# Side-chain swaps in an antibody Fv against a bacterial response receiver

The target is a bacterial response receiver, possibly a single domain of the protein.

Target sequence: MERETILIIDEAGFSRVCSAILEAEGYRAETIPHESLESRTVCNDGVGLVIASYPYGSCFFEDICRFSLPIIVLTDHISKDLLSALEGFENSICMIKPLDYKKFTSVVRQMMTGTYAGQGGYSIV

Starting Fv, with each chain numbered sequentially and its residues prefixed H: (heavy) or L: (light): VH: QVQLVQSGAEVKKPGSSVKVSCKASGGTLNSPTVSWVRQAPGQGLEYLGWIHIKPGKKKYNEKFKGRVTITADKSTSTAYMELSSLRSEDTAVYYCARPAPKRPGIYSEFGYWGQGTMVTVSS VL: DVVMTQSPLSLPVTLGQPASISCRSSQSLQFLLDTHSLYWFQQRPGQSPRRLIYKASTRSSGVPDRFSGSGSGTDFTLKISRVEAEDVGVYYCMQAGRSPDTFGQGTKLEIK

Predicted structure:
Amino acid sequence: MERETILIIDEAGFSRVCSAILEAEGYRAETIPHESLESRTVCNDGVGLVIASYPYGSCFFEDICRFSLPIIVLTDHISKDLLSALEGFENSICMIKPLDYKKFTSVVRQMMTGTYAGQGGYSIV
Amino acid sequence: QVQLVQSGAEVKKPGSSVKVSCKASGGTLNSPTVSWVRQAPGQGLEYLGWIHIKPGKKKYNEKFKGRVTITADKSTSTAYMELSSLRSEDTAVYYCARPAPKRPGIYSEFGYWGQGTMVTVSS
Amino acid sequence: DVVMTQSPLSLPVTLGQPASISCRSSQSLQFLLDTHSLYWFQQRPGQSPRRLIYKASTRSSGVPDRFSGSGSGTDFTLKISRVEAEDVGVYYCMQAGRSPDTFGQGTKLEIK
Repeated sequence: MERETILIIDEAGFSRVCSAILEAEGYRAETIPHESLESRTVCNDGVGLVIASYPYGSCFFEDICRFSLPIIVLTDHISKDLLSALEGFENSICMIKPLDYKKFTSVVRQMMTGTYAGQGGYSIV
Repeated sequence: QVQLVQSGAEVKKPGSSVKVSCKASGGTLNSPTVSWVRQAPGQGLEYLGWIHIKPGKKKYNEKFKGRVTITADKSTSTAYMELSSLRSEDTAVYYCARPAPKRPGIYSEFGYWGQGTMVTVSS
Repeated sequence: DVVMTQSPLSLPVTLGQPASISCRSSQSLQFLLDTHSLYWFQQRPGQSPRRLIYKASTRSSGVPDRFSGSGSGTDFTLKISRVEAEDVGVYYCMQAGRSPDTFGQGTKLEIK
């Protein structure tokens, strides 16, 4: 079975930590190349989950919405603009940094299996 | 099996508007995005824009900004494309398209197409 | 806008022989994970477009295996290993990776 990739959209330091945790759990994780930040484009094929920090990754939110990609949004704090952005997704999970990594890997597992598909709205966990 | 059924052909005068509908047959729209494409007689395909039915997010090709309006009615599983200030150059077949599911929550674009709606603009 | 250029625009082919259609993009379509947002459509006379290939090389369900897609970056190819009478029509490439989506001009495949 082809393993879909988890796409990480965050600054390099955190992306390396996040990638390491996910790879230890057996997932394939990739980070956005610097070049792609300028294009503001996410291909929907081969991606099973997006993990994006707010506001760093918000320039990709249009494509994520268009292609209905499952998404976890990471934030340092809740704001009105963040809540508005979360309403723009069919399904989304928001998590506040610093992460509880056990909870984080549990949420990732649920989203990679399609558990949240078609439920609508967002959850802050 | 899902089919996309579009409204019938229309003949319009320059300066008027047209609204084309696209409805999923055999169920509700289970894919979240509807795209609109047109084809002038003897010409290639041209992209107009998309709408994500839930939550209603949309984007238009900037070429048509101000003239195209894409909407949807979740209760009837129907998407609409309206083009205003019609010109003879807008004579075309208008298609809707939507993603096909690969697995729950994952889609591939343009997997289903409507039958097309001919819009003729003439004086 | 990304310009998609197809070659040839007209392609007469003898039944049973191979056919090859080229598509070139004005910008790279190589995105994350070496995937490409490149599509091939078939439009038979009087019909709606039908998706043949997505992600540059992935065949859609129900498409015969005589159709294959290849290429990367800016250069893409659709091949038909043995042309059949039902293959007559116009073939379009399309990119959806850079807004707005753009199509090639089409290649009309005919049986000679």

All structures and binding effects described here are predicted by computation, and none has been measured.

## 1. H:H52N

If you make H:H52N in this binder, predicted binding to the target goes up. In CDR-H2, H:His52 rests against target Cys65 and Glu90 and hydrogen-bonds to Ser68. The smaller H:Asn52 keeps only Cys65 as a partner, but adds a hydrogen bond to its backbone. A compact amide that pairs with the main chain seems to suit this spot better than the ring. The variant becomes the incumbent, the design on which further swaps are made.

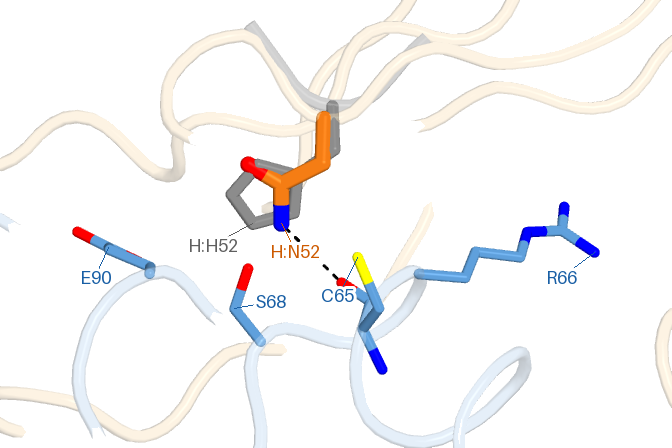
H:H52N, with the old side chain in gray, the new one in orange, and target Cys65, Arg66, Ser68 and Glu90 in blue. The close-ups each come from a single predicted structure, whose polar contacts are dashed; the text counts only contacts that most of the models share.

## 2. H:W50N

Under H:W50N, the computed affinity moves sharply downward. H:Trp50 in CDR-H2 lays its broad ring against target Glu62 and Arg66. With asparagine there, the complex cannot be modelled reliably, so the new contacts are unknown. A small amide probably cannot replace the surface that the indole offers these long side chains. The incumbent keeps its tryptophan.

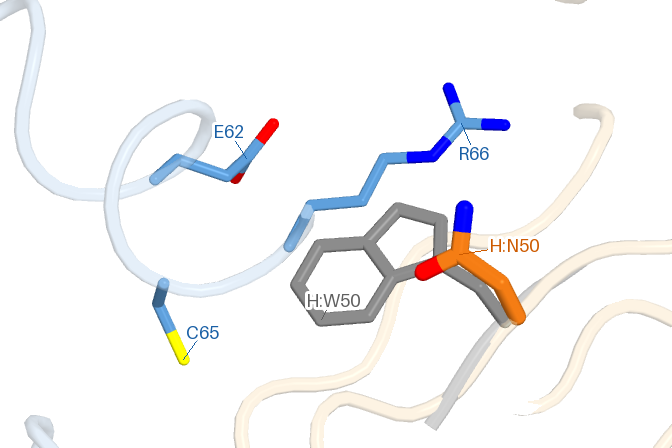
H:W50N laid onto the incumbent's pose, beside target Glu62, Cys65 and Arg66.

## 3. L:D101A

Carrying L:D101A, the binder is predicted to bind far worse than the incumbent. L:Asp101 in CDR-L3 forms a salt bridge with target Arg66, whereas alanine finds no lasting partner. The hydrogen bond from H:Tyr47 to Arg66 also disappears, as does the contact of L:Tyr54 with target Asp45. The backbone of L:Ala96 picks up a hydrogen bond to Arg66, apparently a poor substitute for a negative charge. The swap is dropped.

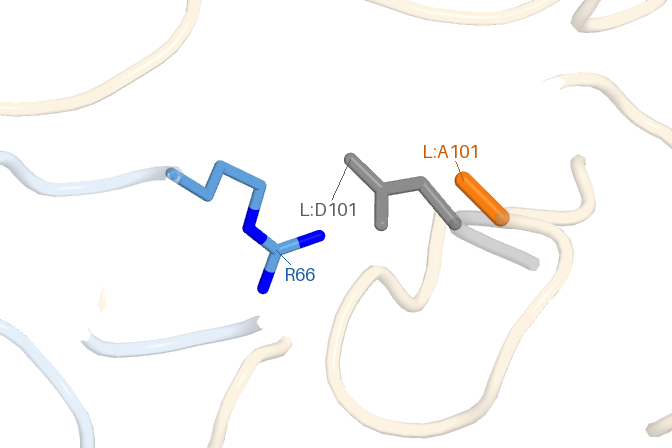
L:D101A next to target Arg66.

## 4. L:D101E

The L:D101E variant's modelled grip on the target is looser than the incumbent's. Glutamate preserves the salt bridge with target Arg66 and also lies against that residue, and the penalty is smaller than with alanine. Together, the swaps suggest that both charge and reach matter: the extra methylene may strain the pairing or cost more flexibility on binding. Aspartate stays.

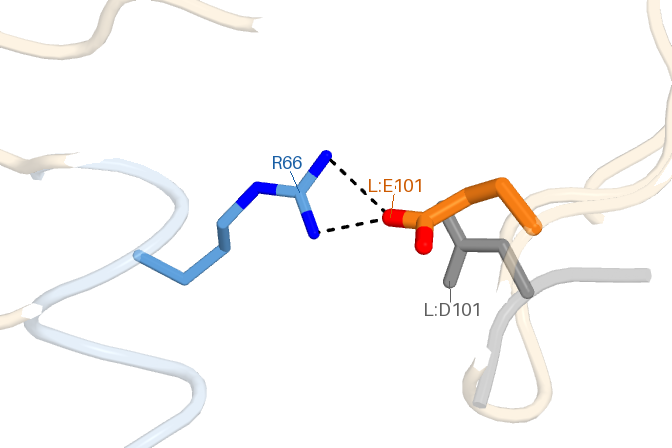
L:D101E next to target Arg66.

## 5. H:F110V

With H:F110V on the binder, predicted affinity decreases relative to the incumbent. H:Phe110 in CDR-H3 only grazes target Arg66, and valine makes no consistent contact, while L:Tyr39 gains a hydrogen bond to target Asp45. These changes do not explain the loss well. The ring may support the loop or the pairing of the antibody chains, and it is retained.

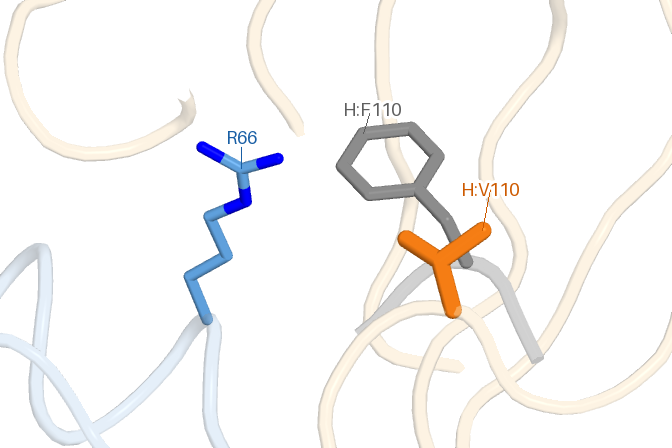
H:F110V near target Arg66.

## 6. L:Q30E

When L:Q30E is applied, binding is expected to persist essentially unchanged. L:Gln30 in CDR-L1 brushes target Arg40, and glutamate has no stable contact with the target. An acid near an arginine looks attractive, but a salt bridge needs the charged groups to meet, and here they do not. The incumbent stands.

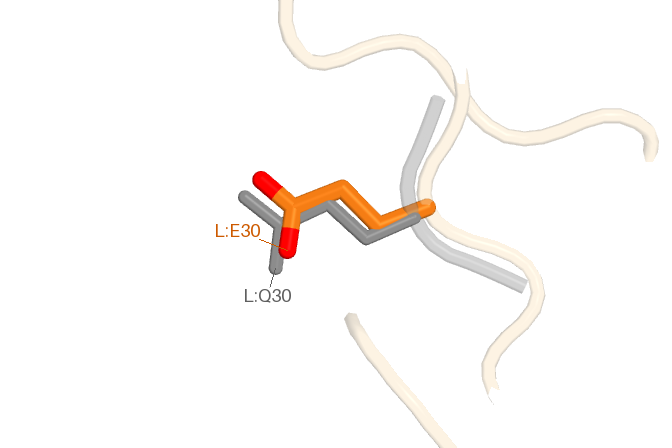
L:Q30E, with no target residue near enough to be drawn.

## 7. H:W50K

If you make H:W50K, predicted binding goes down steeply. The swap removes the ring that covers target Glu62 and Arg66, and again no trustworthy bound structure emerges. Lysine could in principle pair with Glu62, but it is narrow, flexible and of the same charge as Arg66. Since neutral asparagine also fares badly, loss of the aromatic surface is the simplest shared explanation. H:Trp50 stays.

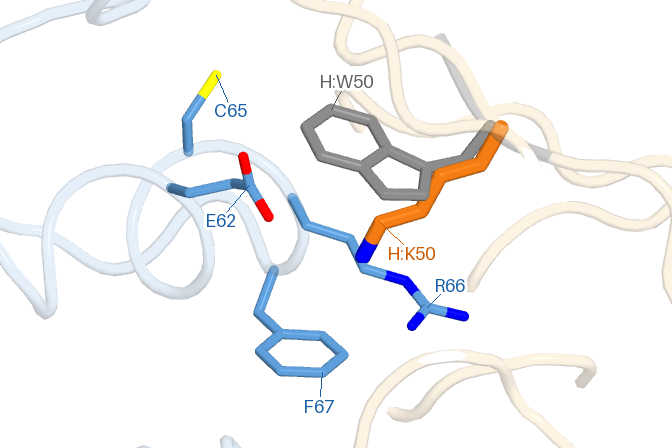
H:W50K laid onto the incumbent's pose, beside target Glu62, Cys65, Arg66 and Phe67.

## 8. H:E109V

Under H:E109V, the computed affinity hardly moves. H:Glu109 in CDR-H3 hydrogen-bonds to target Asn44 and leans on Phe67, and valine keeps only the Phe67 contact. Elsewhere, H:Lys102 gains a hydrogen bond to the backbone of target Asp45 and L:Tyr39 also bonds to that residue, while H:Tyr47 loses its bond to target Arg66. The gains and losses may cancel. The swap is not carried forward.

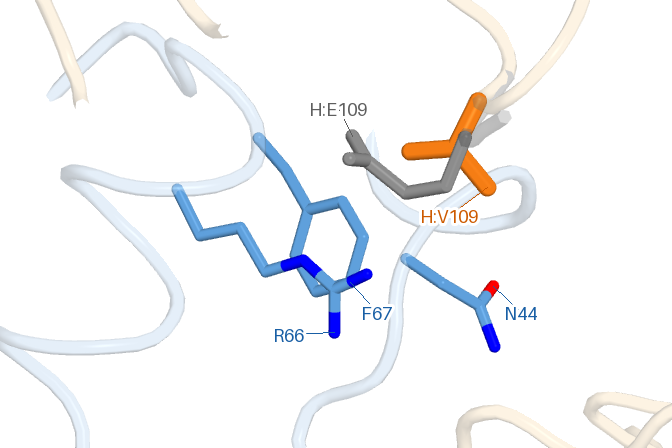
H:E109V with target Asn44, Arg66 and Phe67.

## 9. H:S31A

Carrying H:S31A, the binder is predicted to bind much like the incumbent. H:Ser31 in CDR-H1 makes only glancing contact with target Ser68, and alanine makes none that lasts. The hydroxyl appears to contribute little, perhaps because water serves it about as well as the target does. Serine remains.

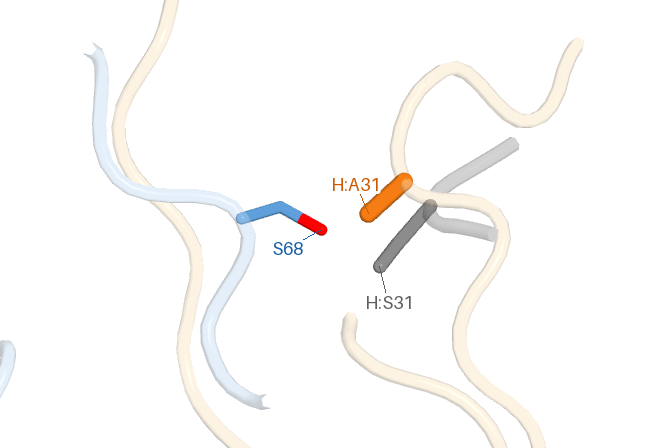
H:S31A near target Ser68.

## 10. H:K54Y

The H:K54Y variant's modelled grip is about as tight as before. H:Lys54 in CDR-H2 lies along target Glu90 and forms a salt bridge with it. Tyrosine spreads across target Phe89, Glu90 and Gly120 and hydrogen-bonds to the backbone of Gly121. The wider footprint seems only to repay the lost charge pair, so the incumbent keeps lysine.

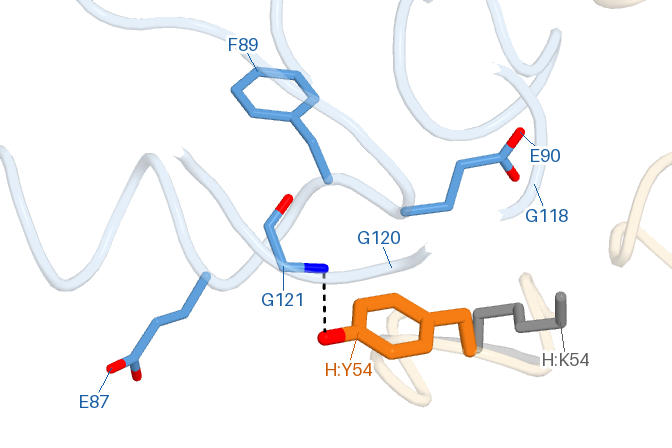
H:K54Y among target Glu87, Phe89, Glu90, Gly120 and Gly121.

## 11. L:L33R

With L:L33R on the binder, predicted affinity increases greatly relative to the incumbent. L:Leu33 in CDR-L1 sits against target Thr5 and Glu30, offering only hydrocarbon to an acidic residue. L:Arg33 still lies against Glu30, but adds a salt bridge to it and a hydrogen bond from its own backbone. It also comes close to the like charge of target Arg28.

The neighbours adjust as well. L:Asp34 gains a salt bridge with Arg28, which may offset the repulsion. L:Leu32 leaves target Ile32 for Thr5 and Glu30, while L:Phe31 loses contact with target Thr41 and L:Tyr54 with target Asp45. The benefit probably comes from better charge matching together with a resettled loop. This variant becomes the incumbent.

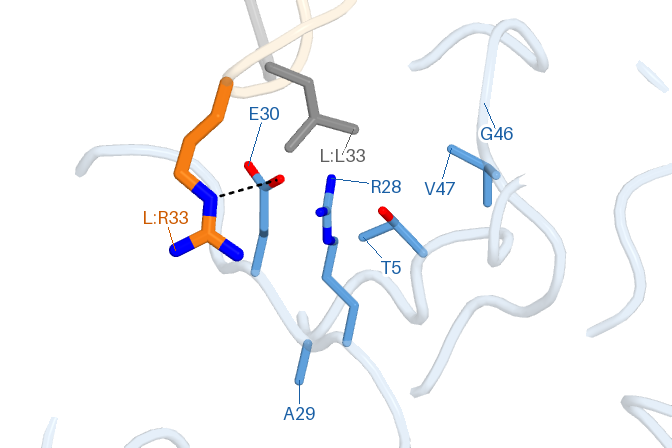
L:L33R with target Thr5, Arg28, Ala29 and Glu30.

## 12. L:A96L

When L:A96L is applied, binding is expected to strengthen. L:Ala96 in CDR-L3 scarcely reaches target Cys43 and Phe67, whereas leucine fits against both, plausibly filling a nonpolar gap. Hydrogen bonds appear from L:Arg33 to the backbone of target Ala29 and between the backbones of L:Gly97 and target Thr41. L:Tyr39 settles against target Asp45, although L:Ser37 loses its hydrogen bond there and H:Lys54 loses its packing against target Glu90. The swap joins H:H52N and L:L33R in the incumbent.

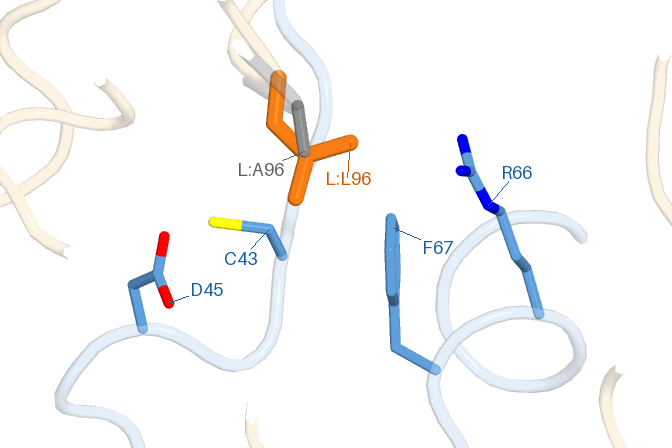
L:A96L with target Cys43, Asp45, Arg66 and Phe67.

## 13. H:I106F

If you make H:I106F, predicted binding stays roughly where it is. At this CDR-H3 position, isoleucine and phenylalanine both cover target Gly48 and Pro70. A new salt bridge between H:Lys102 and target Glu4 brings no evident net benefit. Unlike alanine in the previous variant, isoleucine already reaches its partners, which may be why extra bulk adds little. Isoleucine is kept.

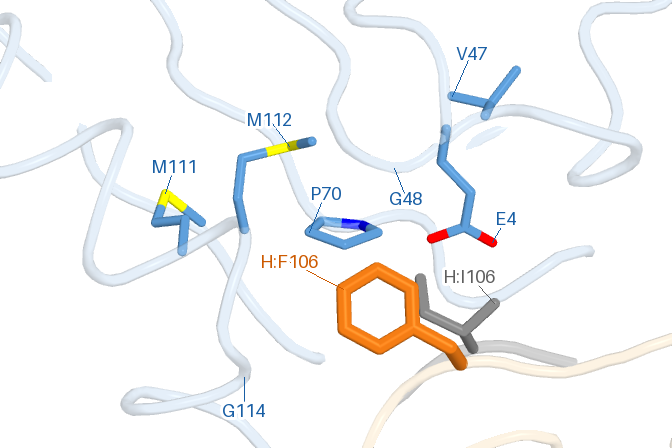
H:I106F with target Glu4, Val47, Gly48, Pro70 and Met112.

## 14. L:S37T

Under L:S37T, the computed affinity holds about level. L:Ser37 in CDR-L1 is at the very edge of contact with target Cys43 and Asp45, and so is threonine. The hydroxyl is conserved, and the added methyl group apparently finds nothing useful to fill. The incumbent is unchanged.

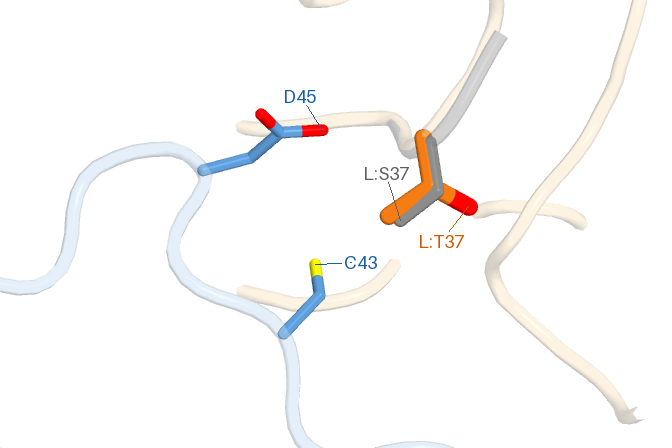
L:S37T near target Cys43 and Asp45.

## 15. H:K57I

Carrying H:K57I, the binder is predicted to bind about as well as the incumbent. H:Lys57 in CDR-H2 rests on target Cys65, and isoleucine does the same, although nearby H:Lys59 loses its packing against target Glu62. The Cys65 contact probably uses the hydrocarbon part of lysine, which isoleucine can imitate. The swap is not adopted.

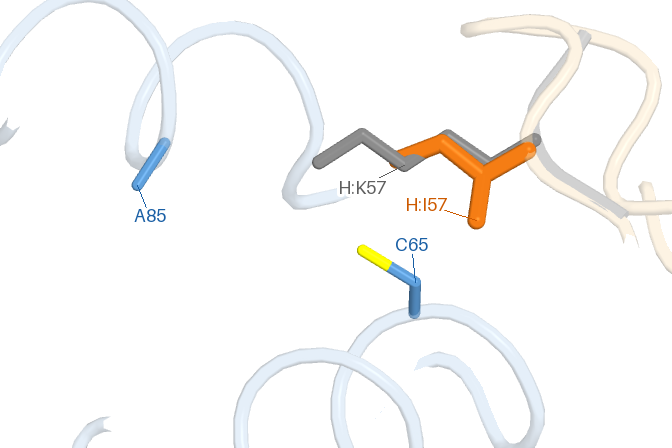
H:K57I beside target Cys65 and Ala85.

## 16. L:T35S

The L:T35S variant's modelled grip is neither clearly tighter nor looser than before. L:Thr35 in CDR-L1 presses against target Asp45, while serine hydrogen-bonds to that residue's backbone instead. This looks like an even trade of packing for a polar contact, and threonine stays.

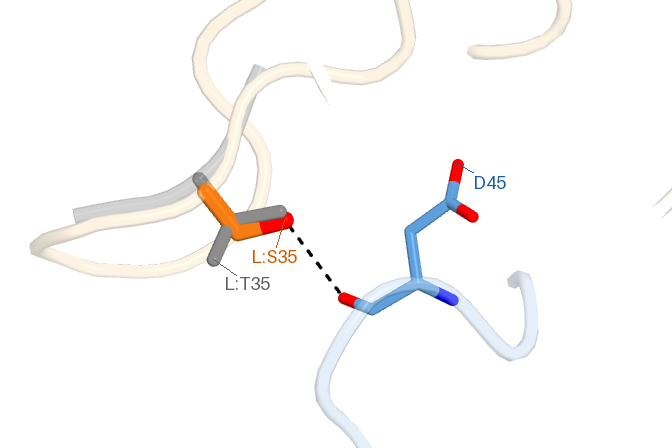
L:T35S beside target Asp45.

## 17. H:P55R

With H:P55R on the binder, predicted affinity roughly matches the incumbent's. H:Pro55 in CDR-H2 touches target Gly88. Arginine keeps that contact, hydrogen-bonds to the backbones of target Glu87 and Phe89, and forms a salt bridge with Glu90. The contacts alone would suggest a gain. The cost of ordering and desolvating a long side chain, along with the loss of proline's rigidity, may absorb it. Proline is retained.

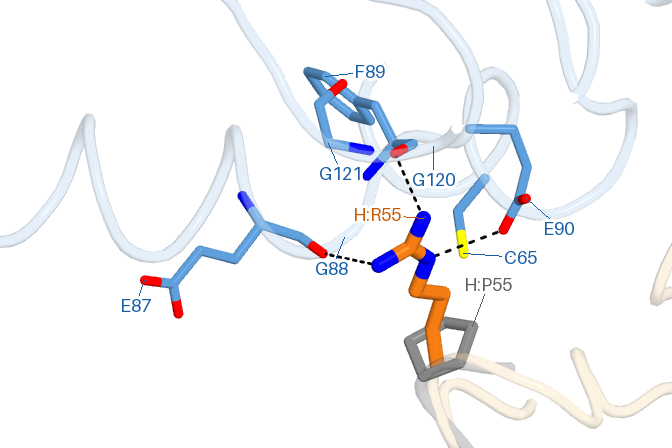
H:P55R among target Glu87, Gly88, Phe89 and Glu90.

## The final design and what the target asks of a binder

The best design overall is H:H52N/L:L33R/L:A96L. It is predicted to bind far better than the starting Fv, and its interface is modelled with confidence.

Final sequence: VH: QVQLVQSGAEVKKPGSSVKVSCKASGGTLNSPTVSWVRQAPGQGLEYLGWINIKPGKKKYNEKFKGRVTITADKSTSTAYMELSSLRSEDTAVYYCARPAPKRPGIYSEFGYWGQGTMVTVSS VL: DVVMTQSPLSLPVTLGQPASISCRSSQSLQFLRDTHSLYWFQQRPGQSPRRLIYKASTRSSGVPDRFSGSGSGTDFTLKISRVEAEDVGVYYCMQLGRSPDTFGQGTKLEIK

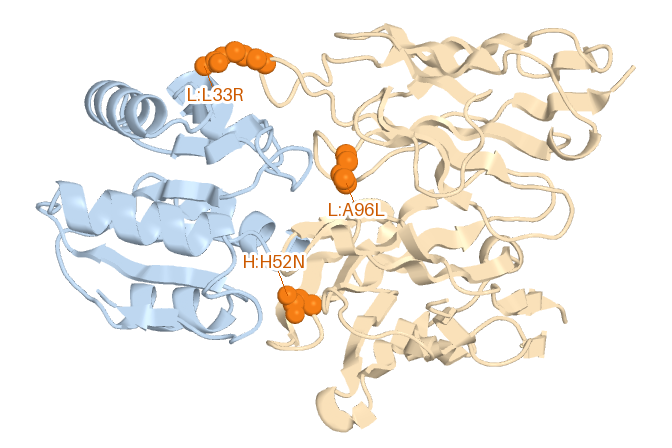
The whole final complex, with the target in pale blue, the binder in pale orange and the side chains of H:H52N/L:L33R/L:A96L as orange spheres.

The predictions favor a binder that holds target Arg66 with both a broad aromatic face and a short acid. H:Trp50 supplies the face, also covering target Glu62, and L:Asp101 supplies the charge. Asparagine or lysine in place of the tryptophan is very costly, as is alanine in place of the aspartate, and even glutamate falls short. H:Phe110 is also preferred to valine despite its slight direct contact.

Around this centre, the predictions favor a compact amide at H:52 for the backbone of target Cys65, and a nonpolar side chain at L:96 long enough to reach target Cys43 and Phe67. The largest computed gain comes from arginine at L:33 facing target Glu30, with L:Asp34 alongside to meet target Arg28.

The swaps tried at H:31, H:54, H:55, H:57, H:106, H:109, L:30, L:35 and L:37 are tolerated without a clear predicted benefit, so avoid treating added contacts as added affinity. The modelled target rewards matching its charges and filling its nonpolar gap while leaving the tryptophan and aspartate at Arg66 in place.